# Refining a nanobody against the heme-degrading monooxygenase HmoA

The target is HmoA from Panacagrimonas perspica: MGAEAEKGYDKDLEIKRLAEALNNEDYFEFEKDGRIYVLSDAKDYNTYLKTQEVVLSTKKIGGGPDGKTIIYGLTKNEAKMLEKDPKAQGAAQKMFEGKLRGMDKDFFGVVLDSDTYFVFSSWKDVEAFKASGTATGFRDASPDGRGVVYVGAASKPASLSERFTKAQAK

The starting nanobody is: QVQLQESGGGLVQAGGSLRLSCAASGNISGIDATGWYRQAPGKEREFVAGISEIKTNYADSVKGRFTISRDNAKNTVYLQMNSLKPEDTAVYYCAALDLRIDELYWGQGTQVTVSS

Backbone model:
Amino acid sequence: MGAEAEKGYDKDLEIKRLAEALNNEDYFEFEKDGRIYVLSDAKDYNTYLKTQEVVLSTKKIGGGPDGKTIIYGLTKNEAKMLEKDPKAQGAAQKMFEGKLRGMDKDFFGVVLDSDTYFVFSSWKDVEAFKASGTATGFRDASPDGRGVVYVGAASKPASLSERFTKAQAK
Amino acid sequence: QVQLQESGGGLVQAGGSLRLSCAASGNISGIDATGWYRQAPGKEREFVAGISEIKTNYADSVKGRFTISRDNAKNTVYLQMNSLKPEDTAVYYCAALDLRIDELYWGQGTQVTVSS
């Protein structure tokens, strides 16, 4: 009440600054060897592509479709917080379970489904994809031979495609 | 719907320490993150530190000197302020964020004065 009325107050900026503590700007979901992986950090995603391992994680045995195990990646800070509060959940798990929204601006998401990378710039589009099972956008190819859909784009989106290419780099 | 009450402010000499508390009450189940902001006389409010269940973040001007933490059992967030400088003098405000409705809730503020 009192502080919001002051000159120069920008609610959206102040929300964004505090929201940096949520770790909800990135989202990666893919299946490998019968297990589902969910990560919330683009650097950790790139590291997985290089090493085929997620170094810091929690697991939910039987928590996925058809009883698949889900591997939730953790950042170092998240792992430290969970040591202090084992009931807490990292951002990847919270977003996967619908307990935390991803960002609708300044967001980067990749979901691998049916041998196609679906690439997102907003959480709203991830939610719509998960609800319908489909998405449309600009189609491209990844160096690994899989298809790519830049969701919601009419032409190759410069910023989003650059982010995807960087994230996929080995 | 969310009430935030700050405490722990006061007068301290440069180089000293203070610990601020922000107790949350009301309909708090929807709070995603809590943080501290400060406003010196004649200046704009600035972000100091934020904390969620999974992460902390800090303004560059306080990194290494201030530590944010929380006690979920007490619904309270703390700001440990060490190595205080006169330029840290300000009213410190607690803020709580609910992303589902894009709302920040604010406390009334607590005065911190650092004398040289």

All structures and binding outcomes here are computed predictions, not measurements.

Round 1. L104N replaces a CDR3 leucine that rests against the target's helical Glu14 and Ile15. The replacement is instructive because it is predicted to impair binding. No reliable pose emerges, but a polar amide probably covers this patch less well than leucine. The starting design remains the incumbent.

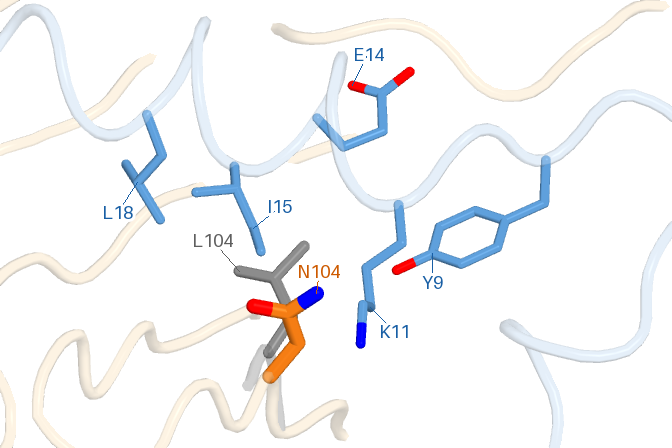
L104N laid onto the earlier pose, with the old side chain gray, the new one orange and target residues, including Glu14 and Ile15, blue. Only one of the repeated predictions is pictured each time, with dashes for its possible hydrogen bonds; only those that persist from model to model count as bonds in the text.

Round 2. E53D and I54A alter CDR2, and L99Y alters CDR3. Glu53 touches target Ala88 and pairs with Lys94, Ile54 meets target Leu22, Glu78, Gly90 and Ala91, and Leu99 touches target Leu22. The variant shows far better predicted binding and becomes the incumbent. Asp53 keeps the salt bridge and hydrogen-bonds to the target's Gln89 backbone, despite nearing the like-charged Asp85, while Ala54 retains only target Glu78. Tyr99 spreads across target Ile15, Ala19, Leu22 and Arg101, hydrogen-bonding to the Asp104 backbone and, through its own backbone, to Arg101. This wider coverage may help, though the replacements share the credit.

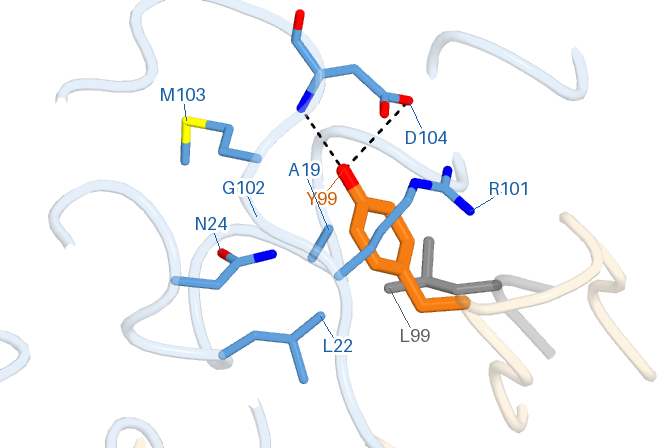
L99Y among target Ala19, Leu22, Arg101 and Asp104.

Round 3. S52D, E103A and L104Y come together. In CDR2, Ser52 hydrogen-bonds to the target's Ala21 backbone; in CDR3, Glu103 pairs with target Lys11 and Leu104 covers target Glu14 and Ile15. The binder bearing all three is predicted to underperform the incumbent by far. Its pose is uncertain, leaving a lost salt bridge, a buried charge and crowding as possible causes.

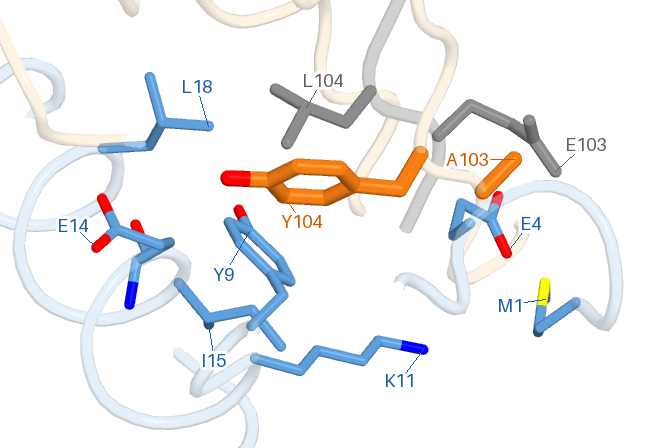
L104Y and E103A near target Lys11, Glu14 and Ile15.

Round 4. K55G removes a CDR2 side chain that leans on target Ala21. Predicted affinity is higher than the incumbent's, and the replacement is kept. Gly55 only grazes target Asn77 and Met81, but binder Ala54, Arg70 and Tyr99 gain contacts with target Leu22, Met81 and Leu100, respectively. Tyr99 gives up its bond to target Asp104. Shedding the long lysine may let the binder settle closer.

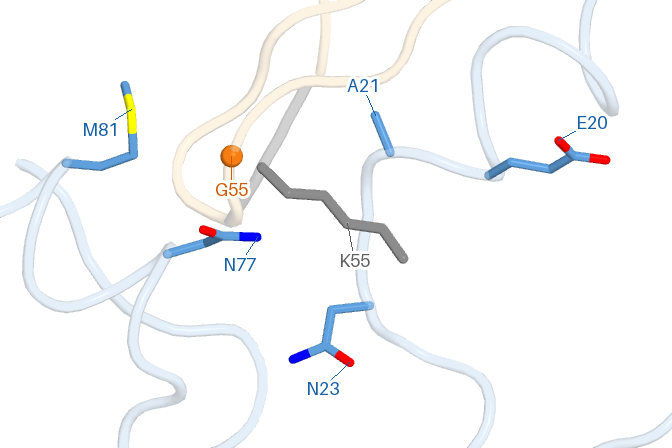
K55G beside target Ala21, Asn77 and Met81.

Round 5. G30I, N57I and L104M span all three CDRs. Gly30 has no steady partner, Asn57 touches target Ala21, and Leu104 lies on target Glu14 and Ile15. All told, the variant is expected to bind more strongly, and it becomes the incumbent. Ile30 still lacks a partner, whereas Ile57 adds target Glu20 and Met104 adds target Leu18. Framework Arg45 gains target Tyr9 and a salt bridge to Glu14, while Tyr99 leaves target Ile15. Fuller packing along the helix is a plausible cause, though no replacement is tested alone.

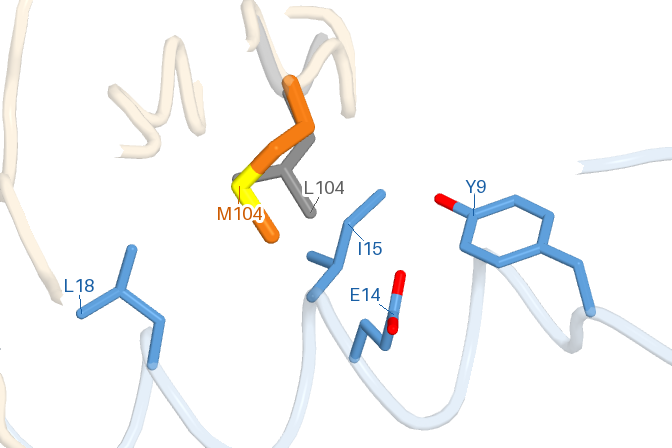
L104M with target Tyr9, Glu14, Ile15 and Leu18.

Round 6. Y99M exchanges the CDR3 ring that contacts target Ala19, Leu22, Leu100 and Arg101 for a flexible chain. It merits attention because it weakens modelled binding. Met99 keeps the backbone hydrogen bond to target Arg101 but misses Leu100, suggesting that the ring's breadth matters.

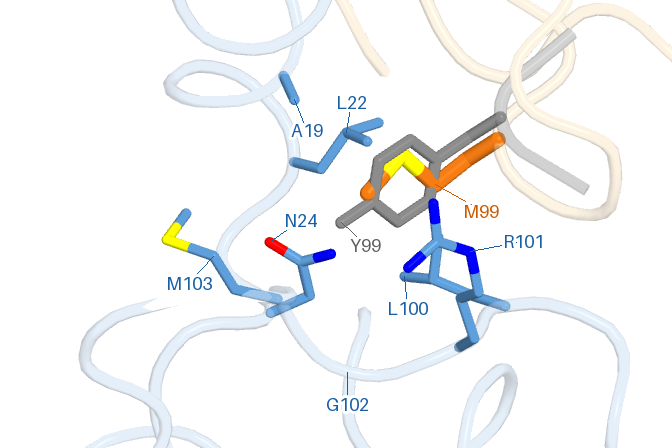
Y99M among target Ala19, Leu22, Leu100 and Arg101.

Round 7. Y99D puts an acid in place of the same tyrosine, beside target Leu22 and Arg101. This variant shows poorer predicted binding than the incumbent. Asp99 forms a salt bridge with target Arg101 but loses Ala19 and Leu100, and binder Arg45 leaves target Tyr9. The charge pair apparently cannot repay the lost packing.

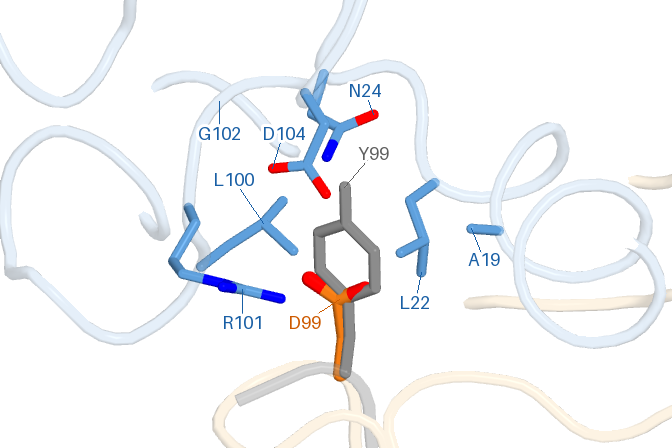
Y99D near target Leu22, Leu100 and Arg101.

Round 8. G50Q, I51V and Y58V all fall in CDR2. Gly50 brushes target Leu18, Ile51 rests on target Met81, and the Tyr58 backbone hydrogen-bonds to target Arg17. The binder bearing them is predicted to fall far short of the incumbent. It cannot be placed with confidence; glutamine may lack room where glycine sat, but the valines could also contribute.

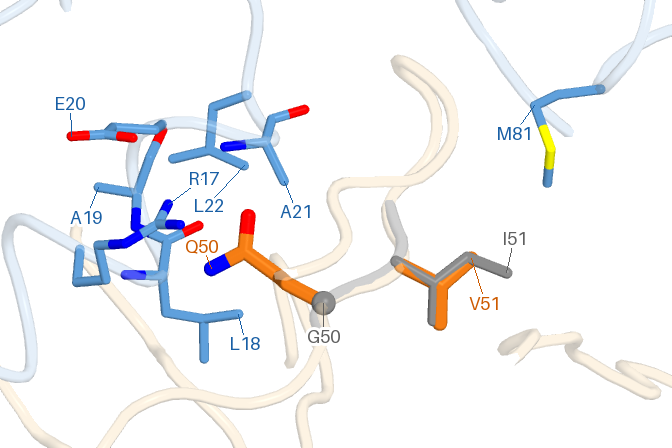
G50Q and I51V laid onto the earlier pose near target Leu18 and Met81.

Round 9. S52V replaces the CDR2 serine that nestles against target Ala21 and bonds to its backbone. Computed affinity is far lower than the incumbent's. There is no dependable pose, but valine lacks a hydroxyl and adds a branch, so it probably loses the bond and crowds the helix.

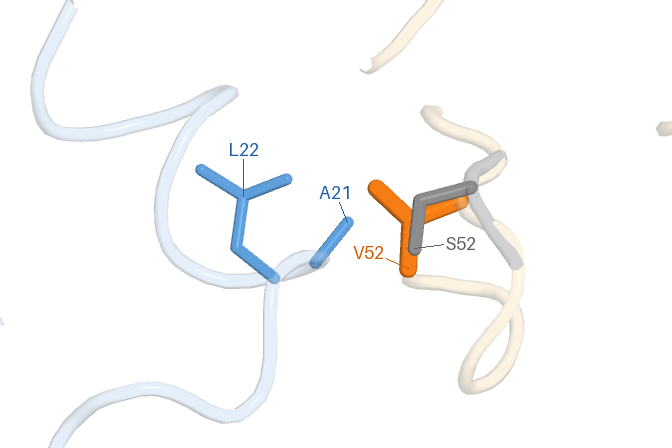
S52V laid onto the earlier pose beside target Ala21 and Leu22.

Round 10. A33G in CDR1 joins I101F and D102E in CDR3. Ala33 touches target Leu18, and Ile101 has no lasting contact. Asp102 bonds through its backbone to target Lys11 and pairs with target Arg101, near Asp104. Overall, the variant is expected to bind far more weakly than the incumbent. Without a trustworthy pose, contacts cannot explain the drop.

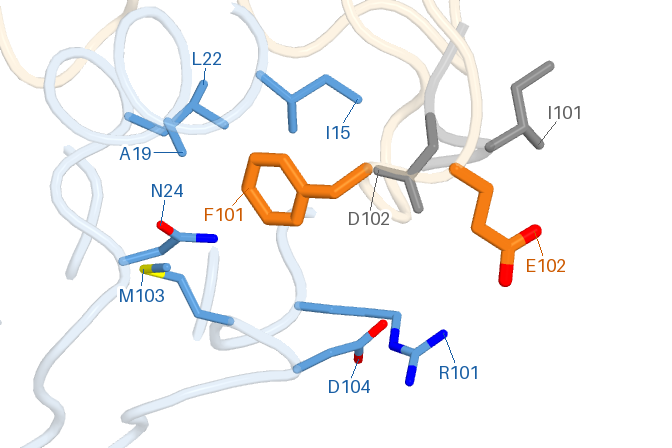
D102E and I101F near target Ile15, Arg101 and Asp104.

Round 11. S52R, G55L and Y99I change the serine bonded to target Ala21, the glycine near target Asn77 and Met81, and the tyrosine lying against target Leu100 and Arg101. The combination is informative because it is predicted to impair binding severely. The pose is unresolved, though rounds 6, 7 and 9 suggest that losing either the serine or the ring is costly.

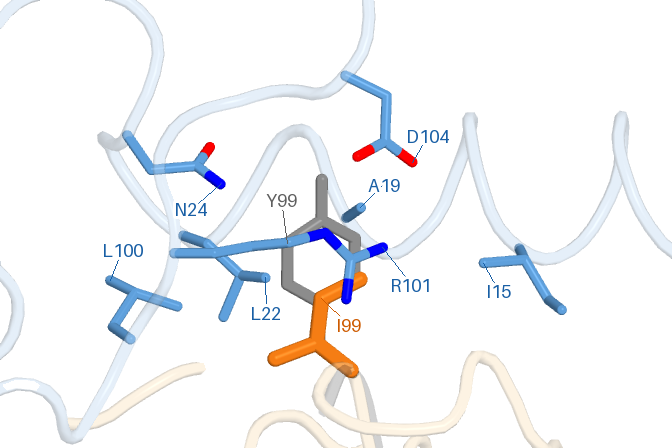
Y99I laid onto the earlier pose among target Ala19, Leu22, Leu100 and Arg101.

Round 12. G55Y, I57Y and Y99Q replace the glycine skimming target Asn77 and Met81, the isoleucine on target Glu20 and Ala21, and the ring spanning target Ala19, Leu22, Leu100 and Arg101. The variant shows far poorer modelled binding than the incumbent. Tyr55 meets target Ala21 and Asn77, Tyr57 hydrogen-bonds to target Glu20, and Gln99 bonds to the target backbone at Arg101 and Gly102. However, Gln99 misses target Ala19 and Leu100, and binder Ile51 leaves target Met81. New polar contacts again seem a poor trade for packing.

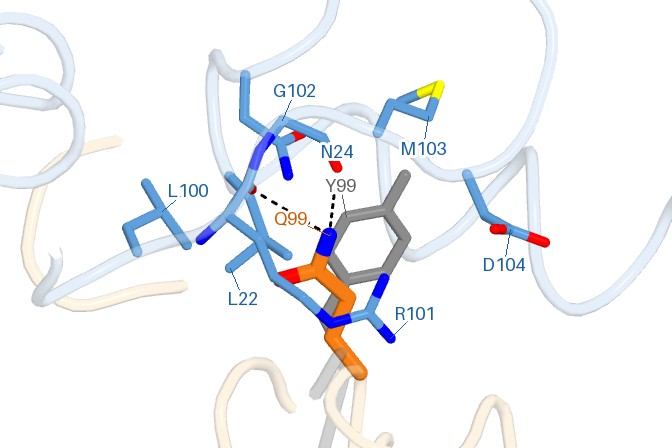
Y99Q with target Leu22, Arg101 and Gly102.

Round 13. G35S adds a side chain to a CDR1 glycine that just reaches target Leu18. The binder bearing it is predicted to trail the incumbent by a wide margin. Ser35 presses on target Leu18 and framework Gln39 gains target Ala5. At target Glu14, binder Tyr37 moves its hydrogen bond from backbone to side chain, and binder Arg45 loses its salt bridge. Even this small addition appears to push the interface out of position.

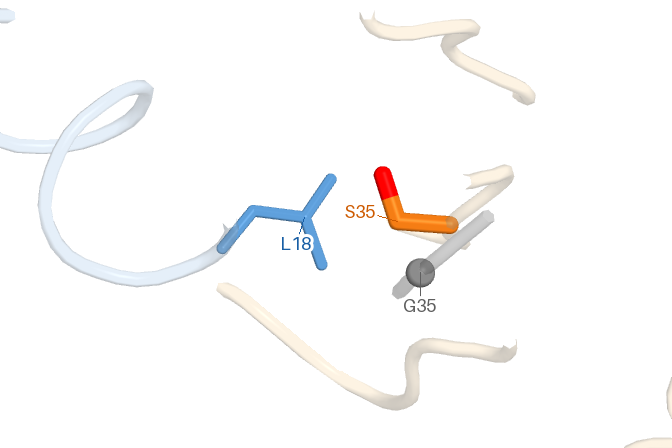
G35S beside target Leu18.

Round 14. A54V, Y99L and M104L enlarge the alanine touching target Leu22 and Glu78, remove the ring on target Ala19, Leu22, Leu100 and Arg101, and shorten the methionine on target Glu14, Ile15 and Leu18. Predicted affinity is far lower than the incumbent's. Val54 adds target Ala91 and Lys94, but Leu99 keeps only target Leu22, Leu104 misses target Leu18, and binder Arg45 loses target Tyr9 and Glu14. These losses probably outweigh the valine's gains.

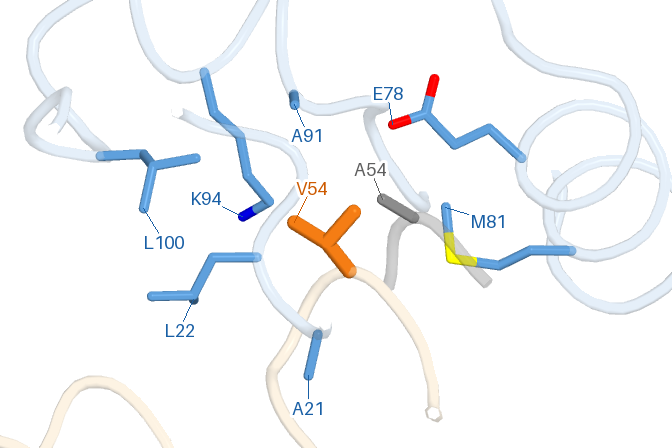
A54V among target Leu22, Glu78, Ala91 and Lys94.

Round 15. G55D places an acid at the CDR2 glycine lightly touching target Asn77 and Met81. On balance, the variant is expected to bind about as well as the incumbent, which stays. Asp55 touches target Ala21 and hydrogen-bonds to Asn77, while binder Ala54 and Arg70 lose target Leu22 and Met81, respectively. Gains and losses seem to cancel.

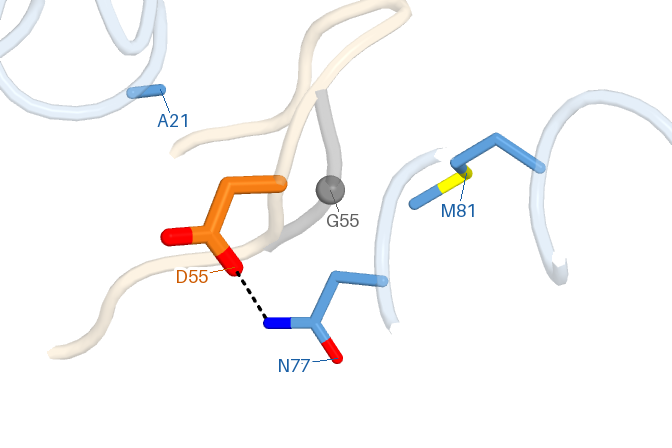
G55D with target Ala21, Asn77 and Met81.

Round 16. D32L, G55Y and I57M replace a CDR1 aspartate grazing target Leu22, the glycine near target Asn77 and Met81, and the isoleucine on target Glu20 and Ala21. The set is worth examining because it sharply reduces predicted binding. Leu32 meets target Leu22 and Leu100, and Tyr55 covers target Ala21, Asn23, Asn77 and Glu78 while bonding to Thr75. Yet Met57 misses target Ala21, and binder Arg45, Phe47 and Ile51 lose target Glu14, Leu18 and Met81, respectively. The added bulk may displace established contacts.

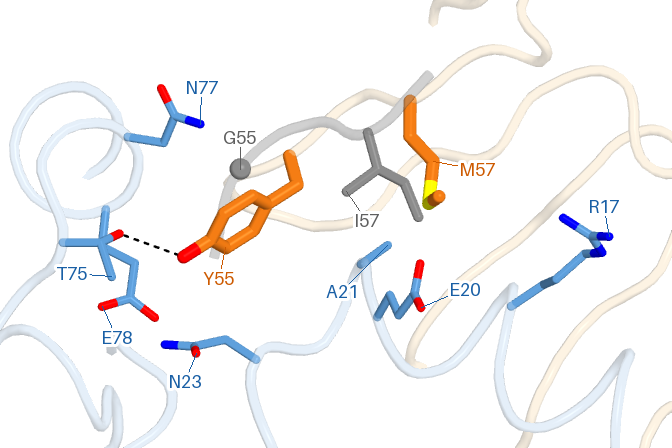
G55Y and I57M near target Glu20, Ala21, Thr75 and Asn77.

The best design comes from round 5, carries G30I, E53D, I54A, K55G, N57I, L99Y and L104M, and is predicted to bind far better than the start: QVQLQESGGGLVQAGGSLRLSCAASGNISIIDATGWYRQAPGKEREFVAGISDAGTIYADSVKGRFTISRDNAKNTVYLQMNSLKPEDTAVYYCAALDYRIDEMYWGQGTQVTVSS

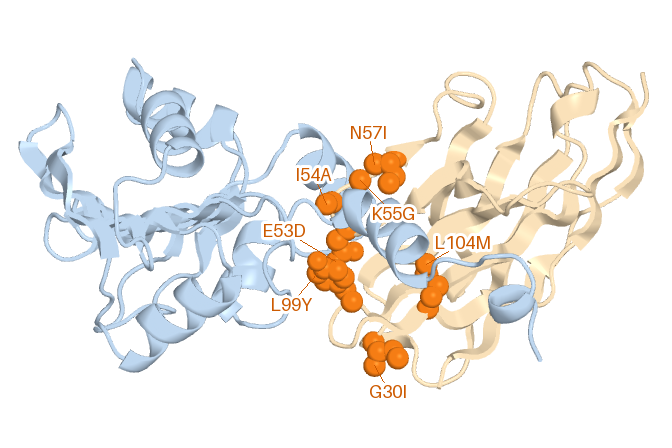
The final complex, with the target pale blue, the binder pale orange and side chains that differ from the start as orange spheres.

The predictions favor a binder that fits closely along the target helix from Lys11 to Leu22. Binder Ala33, Phe47, Leu97 and Met104 surround target Leu18, and Ile57 covers target Glu20 and Ala21, so nonpolar side chains suit these positions. Binder Arg45, Asp53, Asp102 and Glu103 supply charges complementary to target Glu14, Lys94, Arg101 and Lys11, respectively.

Single replacements give the clearest guidance. They favor tyrosine at binder position 99, bridging the helix and the target's Leu100–Arg101 loop, along with serine at 52, glycine at 35, glycine or aspartate at 55, and a hydrophobic residue over asparagine at 104. The evidence for Asp53, Ala54, Ile57 and Met104 comes only from combinations, as does the evidence against leucine or tyrosine at 55. Above all, the predictions discourage crowding target Leu18 and Ala21, or trading broad packing for an extra hydrogen bond or salt bridge.